Nanobody substitutions against nucleoside 2-deoxyribosyltransferase

Target, nucleoside 2-deoxyribosyltransferase from the Parcubacteria group: MTYDYFVASRFRNKDFILPFVKQLREKGKTVYCFLETEPSQQYVGGLDADAEESMKQFEAITDYRNDPRVREIFETDMTALHASDTLVLLLPAGRSSHVEAGVAYGLDKKLVLVGEQKETESLYLIFNEVYNTADEFFNSI

Starting nanobody, numbered sequentially along the chain: QVQLQESGGGLVQPGGSLRLSCAASGTESFFYALGWYRQAPGKERELVASIYVTGYTKYAESVEGRFTISRDNVKNTLYLQMNSLKPEDTAMYYCRDEVWDSWGQGTQVTVSS

Modelled complex:
């Protein structure tokens, strides 16, 4: 399946992610959202309201390199990233989403940053477009 | 553009073996994720096995231990070794590029005594 947008953020930010994804779809876009995938629903709690507890349990997996749950999440996300036209990094974002942005840059994808940037970061030059708010982004598309 | 061509299907007795092949070609030489799917008459198409460029493989529960997916990245060819075949494995088998959502034409596998 191919996607117009790959939405990257952190699991604990889901209250901002889900409305963002909904608004993209209302504009007729196909969107990959990591919170909605079968592996995320099965292993991390997905759309559950208690994101902090779910992430703490996931982060406690010690032998992650050999854990099939972790591998399935990884391969699901990476396959979708290859199949996407544009990555949108929704701040605040964590380590995993920044790695995904780096991969997207290496794959010559379009990259969009949404959210307030608190400190200068040279690697943020990978983003083709930067918006302080979701509203500014949606006004541009 | 990706073109996929399956081969190796046929008629086989229960307990027998077949090896399916899928030649992948096109303007892209890199195939991140490839898979085998099957569709029995009157049924939905279902995943049989997937393989990723990383070497990770995933199998449907019904075929695990009997089927082995592999790939040759130099030839861009996907394989499915099917052992201990059962009548319920009878289906049209398709290869798929998971990234570009491209499908082959299919190859028929029939397991019957």
């Amino acid at each position: 399946m191919t996607y117009d947008y790959f939405v990257a953020s952190r699991f604990r930010n889901k209250d901002f992610i889900l409305p963002f994804v909904k608004q993209l779809r209302e504009k007729g876009k196909t969107v990959y959202c990591f919170l909605e995938t079968e592996p995320s629903q099965q292993y991390v709690g997905g759309l559950d309201a208690d994101a902090e507890e779910s992430m703490k349990q996931f982060e406690a997996i010690t032998d992650y390199r050999n854990d099939p749950r972790v591998r399935e999440i990884f391969e699901t996300d990476m396959t979708a990233l290859h199949a996407s036209d544009t990555l949108v990094l929704l701040l605040p974002a964590g380590r995993s989403s920044h790695v995904e942005a780096g991969v997207a840059y290496g794959l010559d994808k379009k990259l969009v940053l949404v959210g307030e940037q608190k400190e200068t970061e040279s690697l943020y030059l990978i983003f083709n477009e930067v918006y302080n708010t979701a509203d500014e982004f949606f006004n541009s598309i | 553009q990706v073109q996929l061509q399956e081969s190796g299907g046929g008629l086989v007795q229960p307990g027998g073996s077949l090896r399916l092949s899928c030649a992948a070609s096109g303007t892209e030489s890199f195939f991140y994720a490839l898979g085998w799917y099957r569709q029995a008459p009157g049924k939905e198409r279902e995943l049989v096995a997937s393989i990723y460029v990383t070497g990770y493989t995933k199998y449907a529960e019904s075929v695990e231990g009997r089927f082995t997916i592999s790939r040759d990245n130099v030839k861009n060819t996907l394989y499915l070794q099917m052992n201990s075949l059962k009548p319920e494995d009878t289906a049209m088998y398709y290869c798929r590029d998971e990234v570009w959502d491209s499908w082959g034409q299919g190859t028929q596998v029939t397991v019957s005594s």

All structures and effects on binding described here come from computation rather than experiment.

1. A33Y+V53I is predicted to weaken binding relative to the starting nanobody, which remains the incumbent. A33 in CDR1 only grazes target T79, and V53 in CDR2 has no stable partner. A tyrosine may be too bulky at 33, but the design has no reliable pose in which to check this.

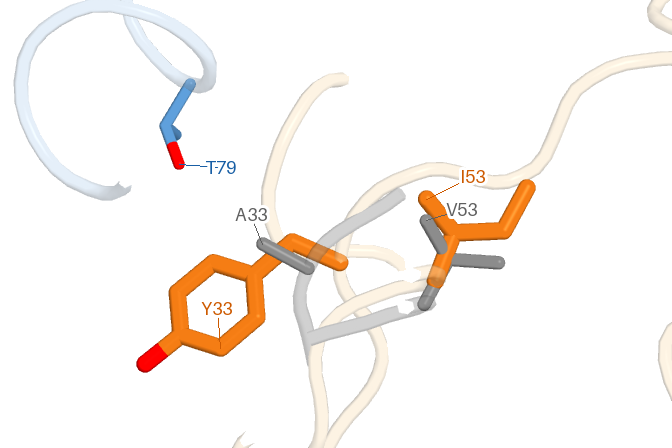
A33Y+V53I near target T79, with old side chains gray, new ones orange and target residues blue. Here and below, any dashes link polar atoms that lie close in one sampled model; the text counts only contacts that most of the models share.

2. For Y32F+Y52N+T54V+V99T, the predicted effect is negative. In the incumbent, Y32 and T54 both hydrogen-bond to target E75, Y52 rests against it, and V99 in CDR3 meets target H82 and A83. The new design cannot be placed confidently. Removing the hydroxyls at 32 and 54 plausibly costs both bonds, though no substitution is isolated.

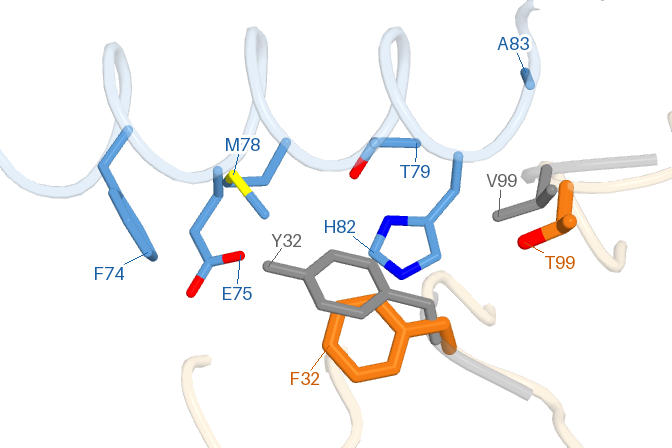
Y32F+V99T laid onto the earlier pose, with target E75, M78, T79, H82 and A83.

3. With V53F, predicted binding is improved, and this design becomes the incumbent. Neither valine nor phenylalanine holds a steady contact here, but binder A33 now settles against target T79. The larger ring may act indirectly, by adjusting how the loops sit.

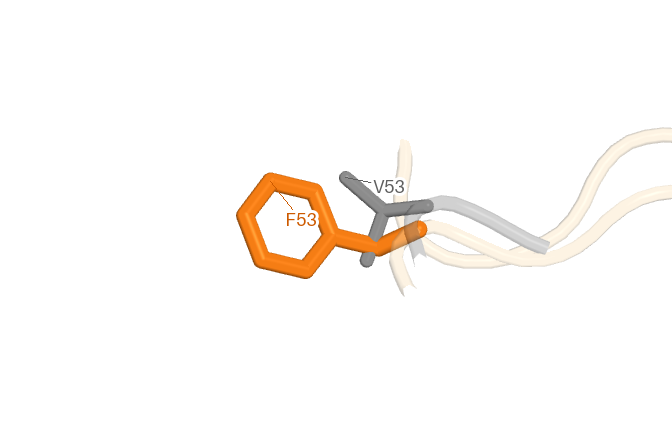
V53F, with no target residue near enough to draw.

4. T54Y+Y56W is inferior by the score and is dropped. The incumbent's T54 hydrogen-bonds to target R71 and E75, while Y56 lies against the same pair. Enlarging both CDR2 side chains may crowd this stretch of helix, although the resulting pose is too uncertain to show it.

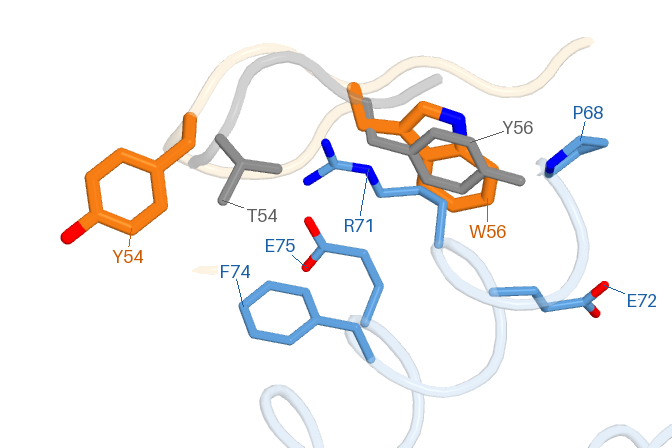
T54Y+Y56W beside target R71, E72, F74 and E75.

5. T54Y alone reduces predicted binding, and no dependable pose emerges. Threonine holds its hydroxyl close to the backbone, within reach of target R71 and E75. Tyrosine carries its hydroxyl much farther out and probably cannot reproduce those bonds in this arrangement.

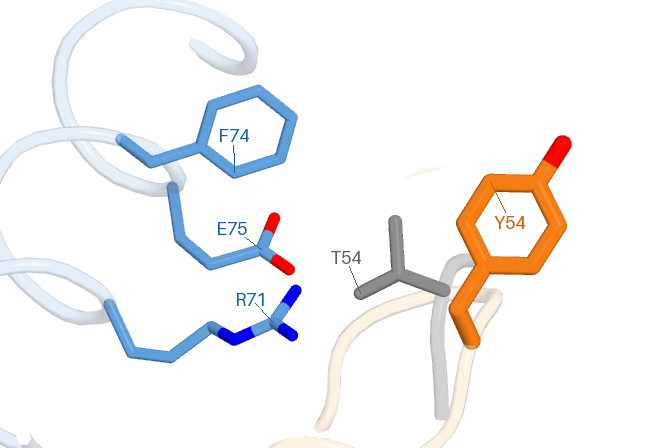
T54Y with target R71, F74 and E75.

6. Y52F+T54Y has a strongly negative predicted effect. Besides replacing the hydrogen-bonding threonine, it strips the hydroxyl from the ring at 52 that leans on target E75. The drop is larger than for T54Y alone, suggesting that Y52F adds a cost in this background, but there is no trustworthy pose to explain why.

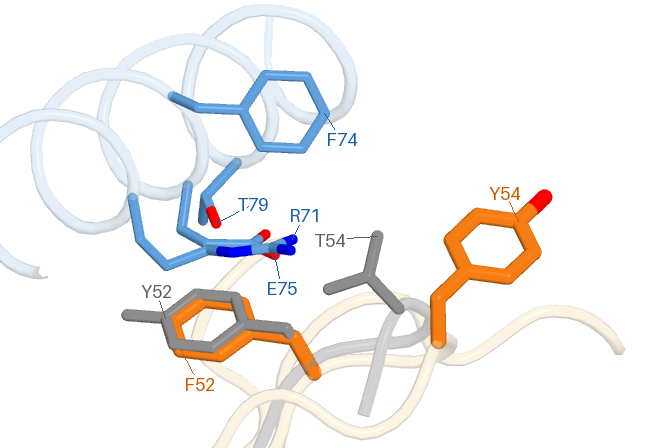
Y52F+T54Y among target R71, F74, E75 and T79.

7. Y52F+Y56W+W100R is predicted to strengthen binding, and all three substitutions carry forward. F52 keeps the contact with target E75. W56 covers target E72 as well as R71 and E75, while position 100 in CDR3 still only brushes target T2. The broad indole may suit the aliphatic stems of these charged helix residues, though the gain cannot be assigned to it alone.

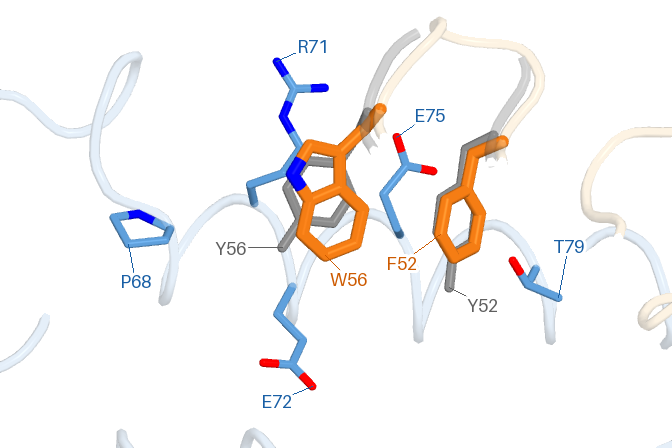
Y52F+Y56W alongside target R71, E72, E75 and T79.

8. Under Y32P+E98A, the modelled interface deteriorates. Y32 bonds to target E75 and touches M78, T79 and H82, whereas proline retains only T79. The backbone hydrogen bond from binder position 98 to target M1 also disappears. Binder F30 and F53 pick up helix contacts, but A33 loses target T79 and V99 loses H82. Proline probably offers too little surface to replace the ring, and may also distort CDR1.

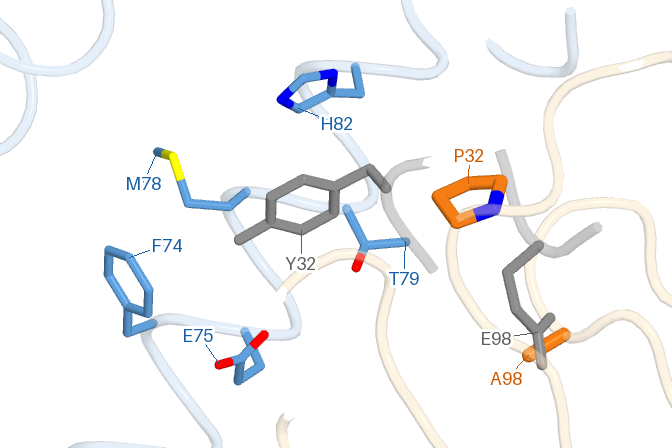
Y32P+E98A with target E75, M78, T79 and H82.

9. T54Y, now on the incumbent from design 7, is predicted to weaken binding. The threonine's hydrogen bond to target E75 is lost, and the tyrosine finds no lasting partner. The substitution appears to give up a useful polar contact for nothing in return.

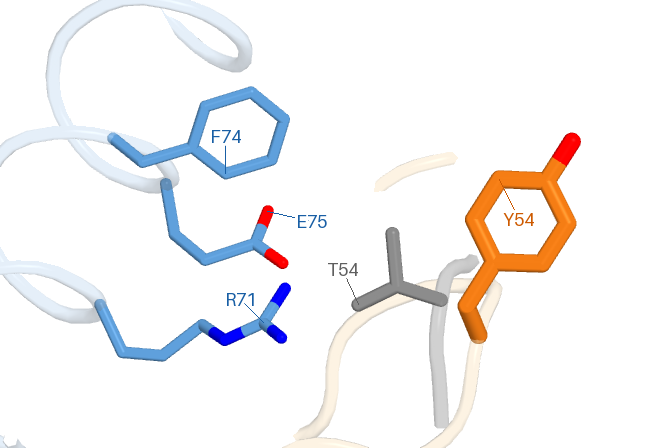
T54Y near target R71, F74 and E75.

10. The predicted effect of S29V is negative. Neither side chain at this CDR1 position engages the target steadily, yet the pose shifts. Binder Y32 gives up its bond to target E75 and its contact with M78 while reaching A83. Target T79 loses binder A33 and gains F52 and F53. The lost bond may account for the decline, but the contacts do not reveal what drives the movement.

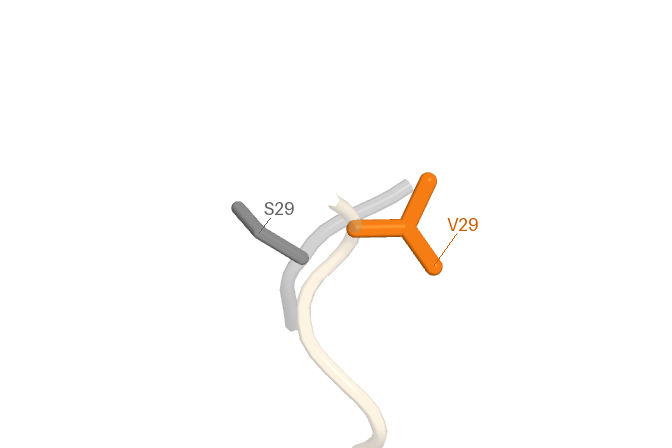
S29V, with the old binder laid onto the new pose and no target residue close enough to draw.

11. V99L reduces predicted binding. Valine sits against target H82 and A83, whereas the longer leucine meets T2, Y3 and T79 in a shifted pose. Binder Y32 again leaves target E75 and M78, this time bonding to the backbone of H82 and touching A83. Binder F52 replaces A33 against target T79. The new contacts apparently do not repay those surrendered.

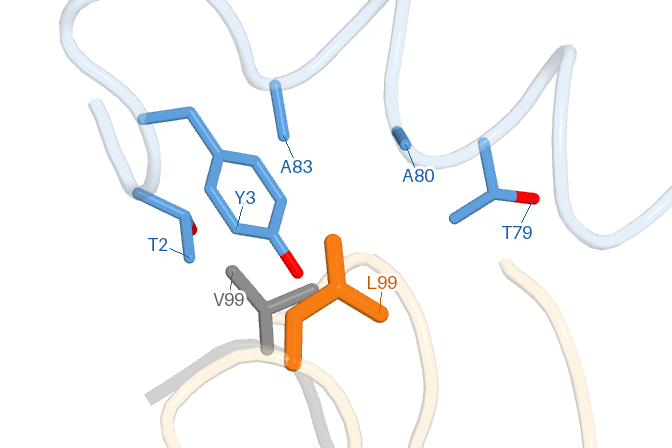
V99L, with the old binder laid onto the new pose, near target T2, Y3, T79 and A83.

12. With F30T+T54Y+E98V+V99L, the modelled interface improves, giving a new incumbent. The pose shifts, and position 54 trades its bond to target E75 for a tyrosine that lies against F74, M78 and H82 and hydrogen-bonds to H82. Binder F52 reaches target T76, and the backbone of F53 bonds to target T79. Binder Y32 leaves target E75, M78 and T79 and gains A83. T30 and V98 have no steady contacts, so the backbone bond from 98 to target M1 is gone, and L99 touches only lightly. T54Y and V99L are each unfavorable alone, which suggests that the combination permits a pose where the tyrosine can use both its ring and its hydroxyl.

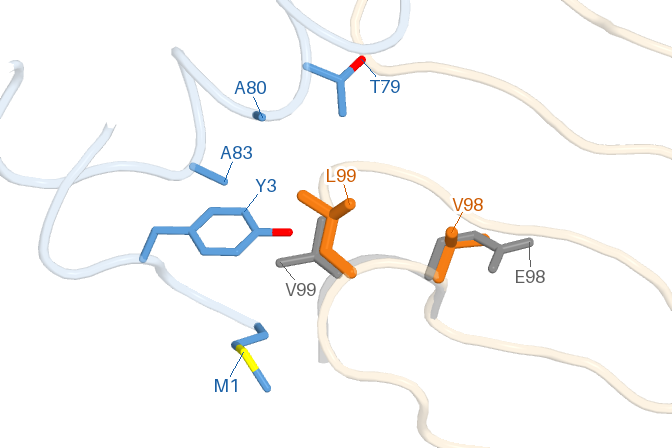
E98V+V99L, with the old binder laid onto the new pose, near target M1, Y3, T79 and A83.

13. R100Y is predicted to weaken binding sharply. Arginine just skims target T2, whereas tyrosine lies against M1 and T2 and hydrogen-bonds to their backbones. Binder L99 also gains target Y3. These added contacts do not explain the loss, and they caution against assuming that more contact with the target's N-terminus helps.

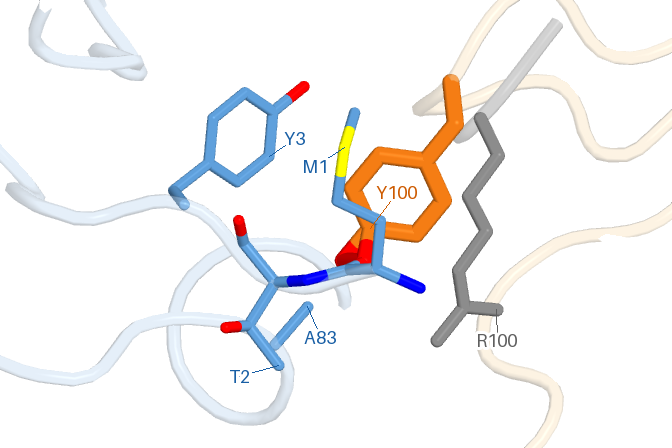
R100Y beside target M1, T2, Y3 and A83.

14. S29V+A33M is superior by the score and becomes the incumbent. V29 has no stable partner, and M33 grazes target T79 as alanine does. Elsewhere, binder Y32 and R100 both come to rest on target T2. An indirect adjustment of CDR1 is plausible. Since S29V alone is unfavorable in design 10, either the methionine or the changed background may make the difference.

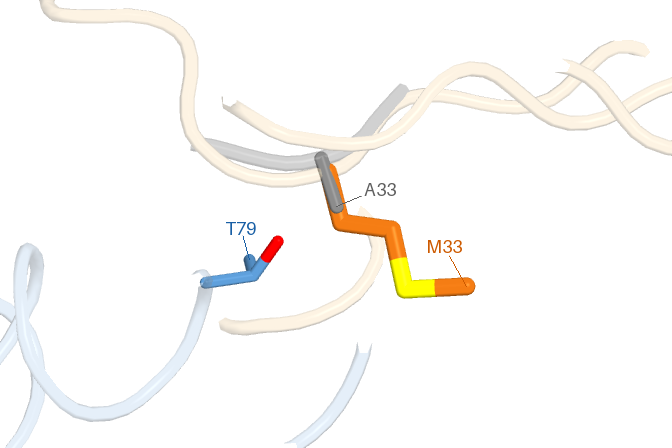
A33M next to target T79.

15. For E28L+F52H+F53H+R100T, predicted binding is greatly reduced. In the incumbent, E28 bonds to the backbone of target M1, F52 covers target E75 and T76, F53 covers target T79 and H82, and R100 meets target T2. The design has no reliable placement. Smaller, more polar histidines may cover the helix less well, but the other substitutions could contribute too.

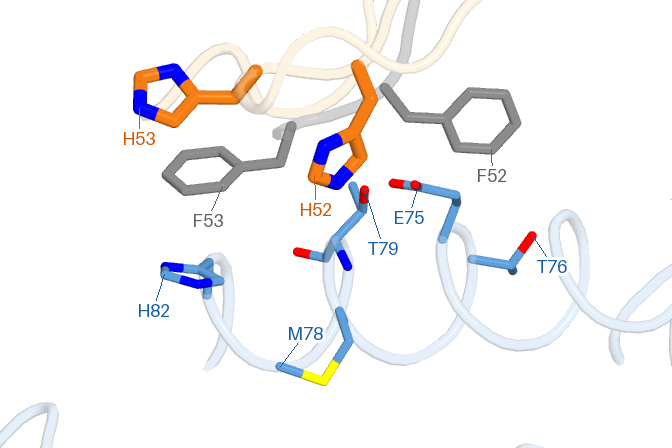
F52H+F53H laid onto the earlier pose, with target E75, T76, T79 and H82.

16. E28D+L99N leaves predicted binding essentially unchanged, so the incumbent stays. The shorter aspartate preserves the hydrogen bond to the backbone of target M1. Asparagine exchanges leucine's contact with target T2 for packing and a hydrogen bond at Y3. This edge of the interface seems to tolerate a polar side chain at 99.

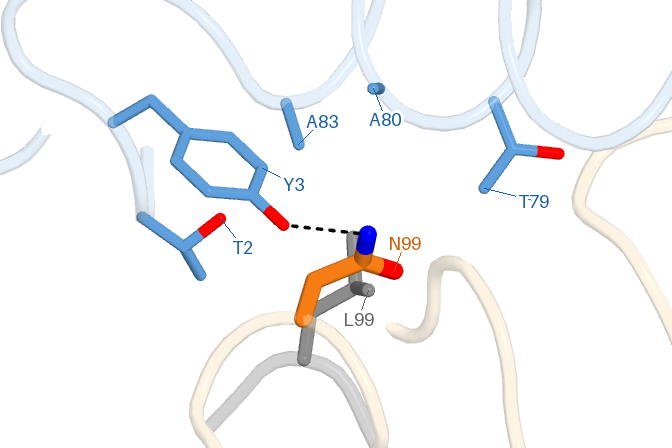
L99N among target T2, Y3, T79, A80 and A83.

17. Y32L+F52Y has a negative predicted effect. Leucine keeps target A83 but loses the tyrosine's contacts with T2 and H82, and binder R100 also slips off target T2. Y52 meets target E75 and T76 just as F52 does. The contacts point to the missing ring at 32 as the likelier cause, though the two substitutions are not separated.

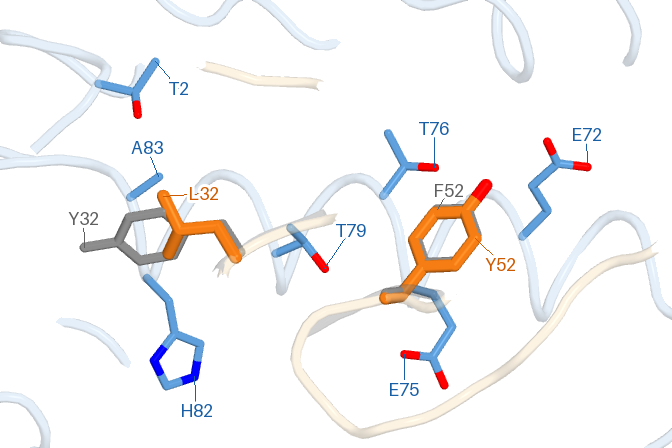
Y32L+F52Y with target T2, E75, T76, H82 and A83.

18. F52N+F53L+K58R+L99V is far inferior by the score. It removes two phenyl rings from the target helix, alters the lysine that forms a salt bridge with target E72, and shortens the side chain touching target T2. The pose is too uncertain to assign new contacts. As in design 15, losing both phenylalanines is a plausible but unisolated cause.

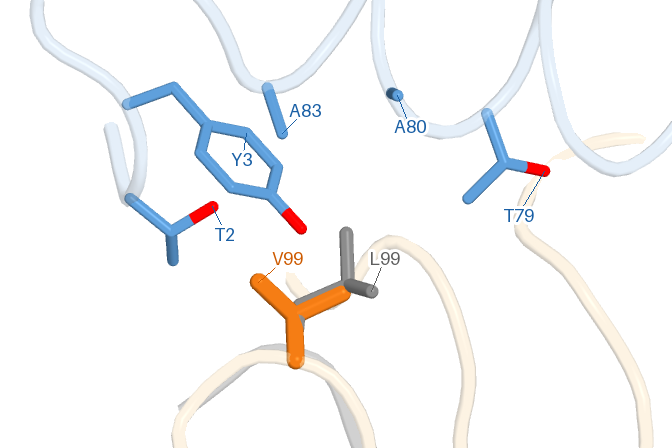
L99V laid onto the earlier pose, near target T2, Y3, T79 and A83.

The best overall is design 14, which carries S29V+F30T+A33M+Y52F+V53F+T54Y+Y56W+E98V+V99L+W100R. Its predicted binding is far better than that of the starting nanobody, and its interface is modelled with moderate confidence.

Final sequence: QVQLQESGGGLVQPGGSLRLSCAASGTEVTFYMLGWYRQAPGKERELVASIFFYGWTKYAESVEGRFTISRDNVKNTLYLQMNSLKPEDTAMYYCRDVLRDSWGQGTQVTVSS

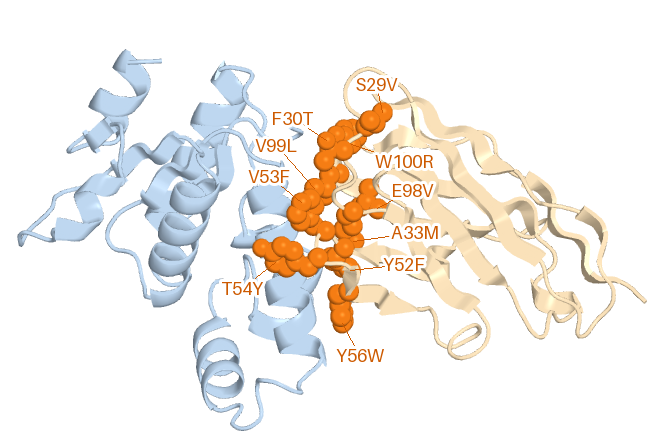
The whole final complex, with the target pale blue, the binder pale orange and side chains that differ from the start as orange spheres.

For this target, the predictions favor an aromatic CDR2 laid along the helix from R71 to A83. Binder W56 spans target R71, E72 and E75, F52 covers target E75 and T76, and F53 covers target T79 and H82. Binder Y54 offers a ring to target F74 and M78 and a hydrogen bond to H82, while K58 supplies a positive charge for target E72. Tyrosine at 54 is favored only with accompanying substitutions and a shifted pose. In the earlier pose, threonine bonded to target E75 is preferred.

In CDR1, the predictions favor keeping Y32, which bridges target T2, H82 and A83. Near the target's N-terminus, either acidic residue appears acceptable at binder position 28, leucine or asparagine appears to serve at 99 in the final pose, and arginine is much preferred to tyrosine at 100. The predictions disfavor designs that shrink Y32 or replace F52 and F53 together, although those changes always come with others. They also favor attention to loop residues with little direct contact, which can alter predicted binding in either direction.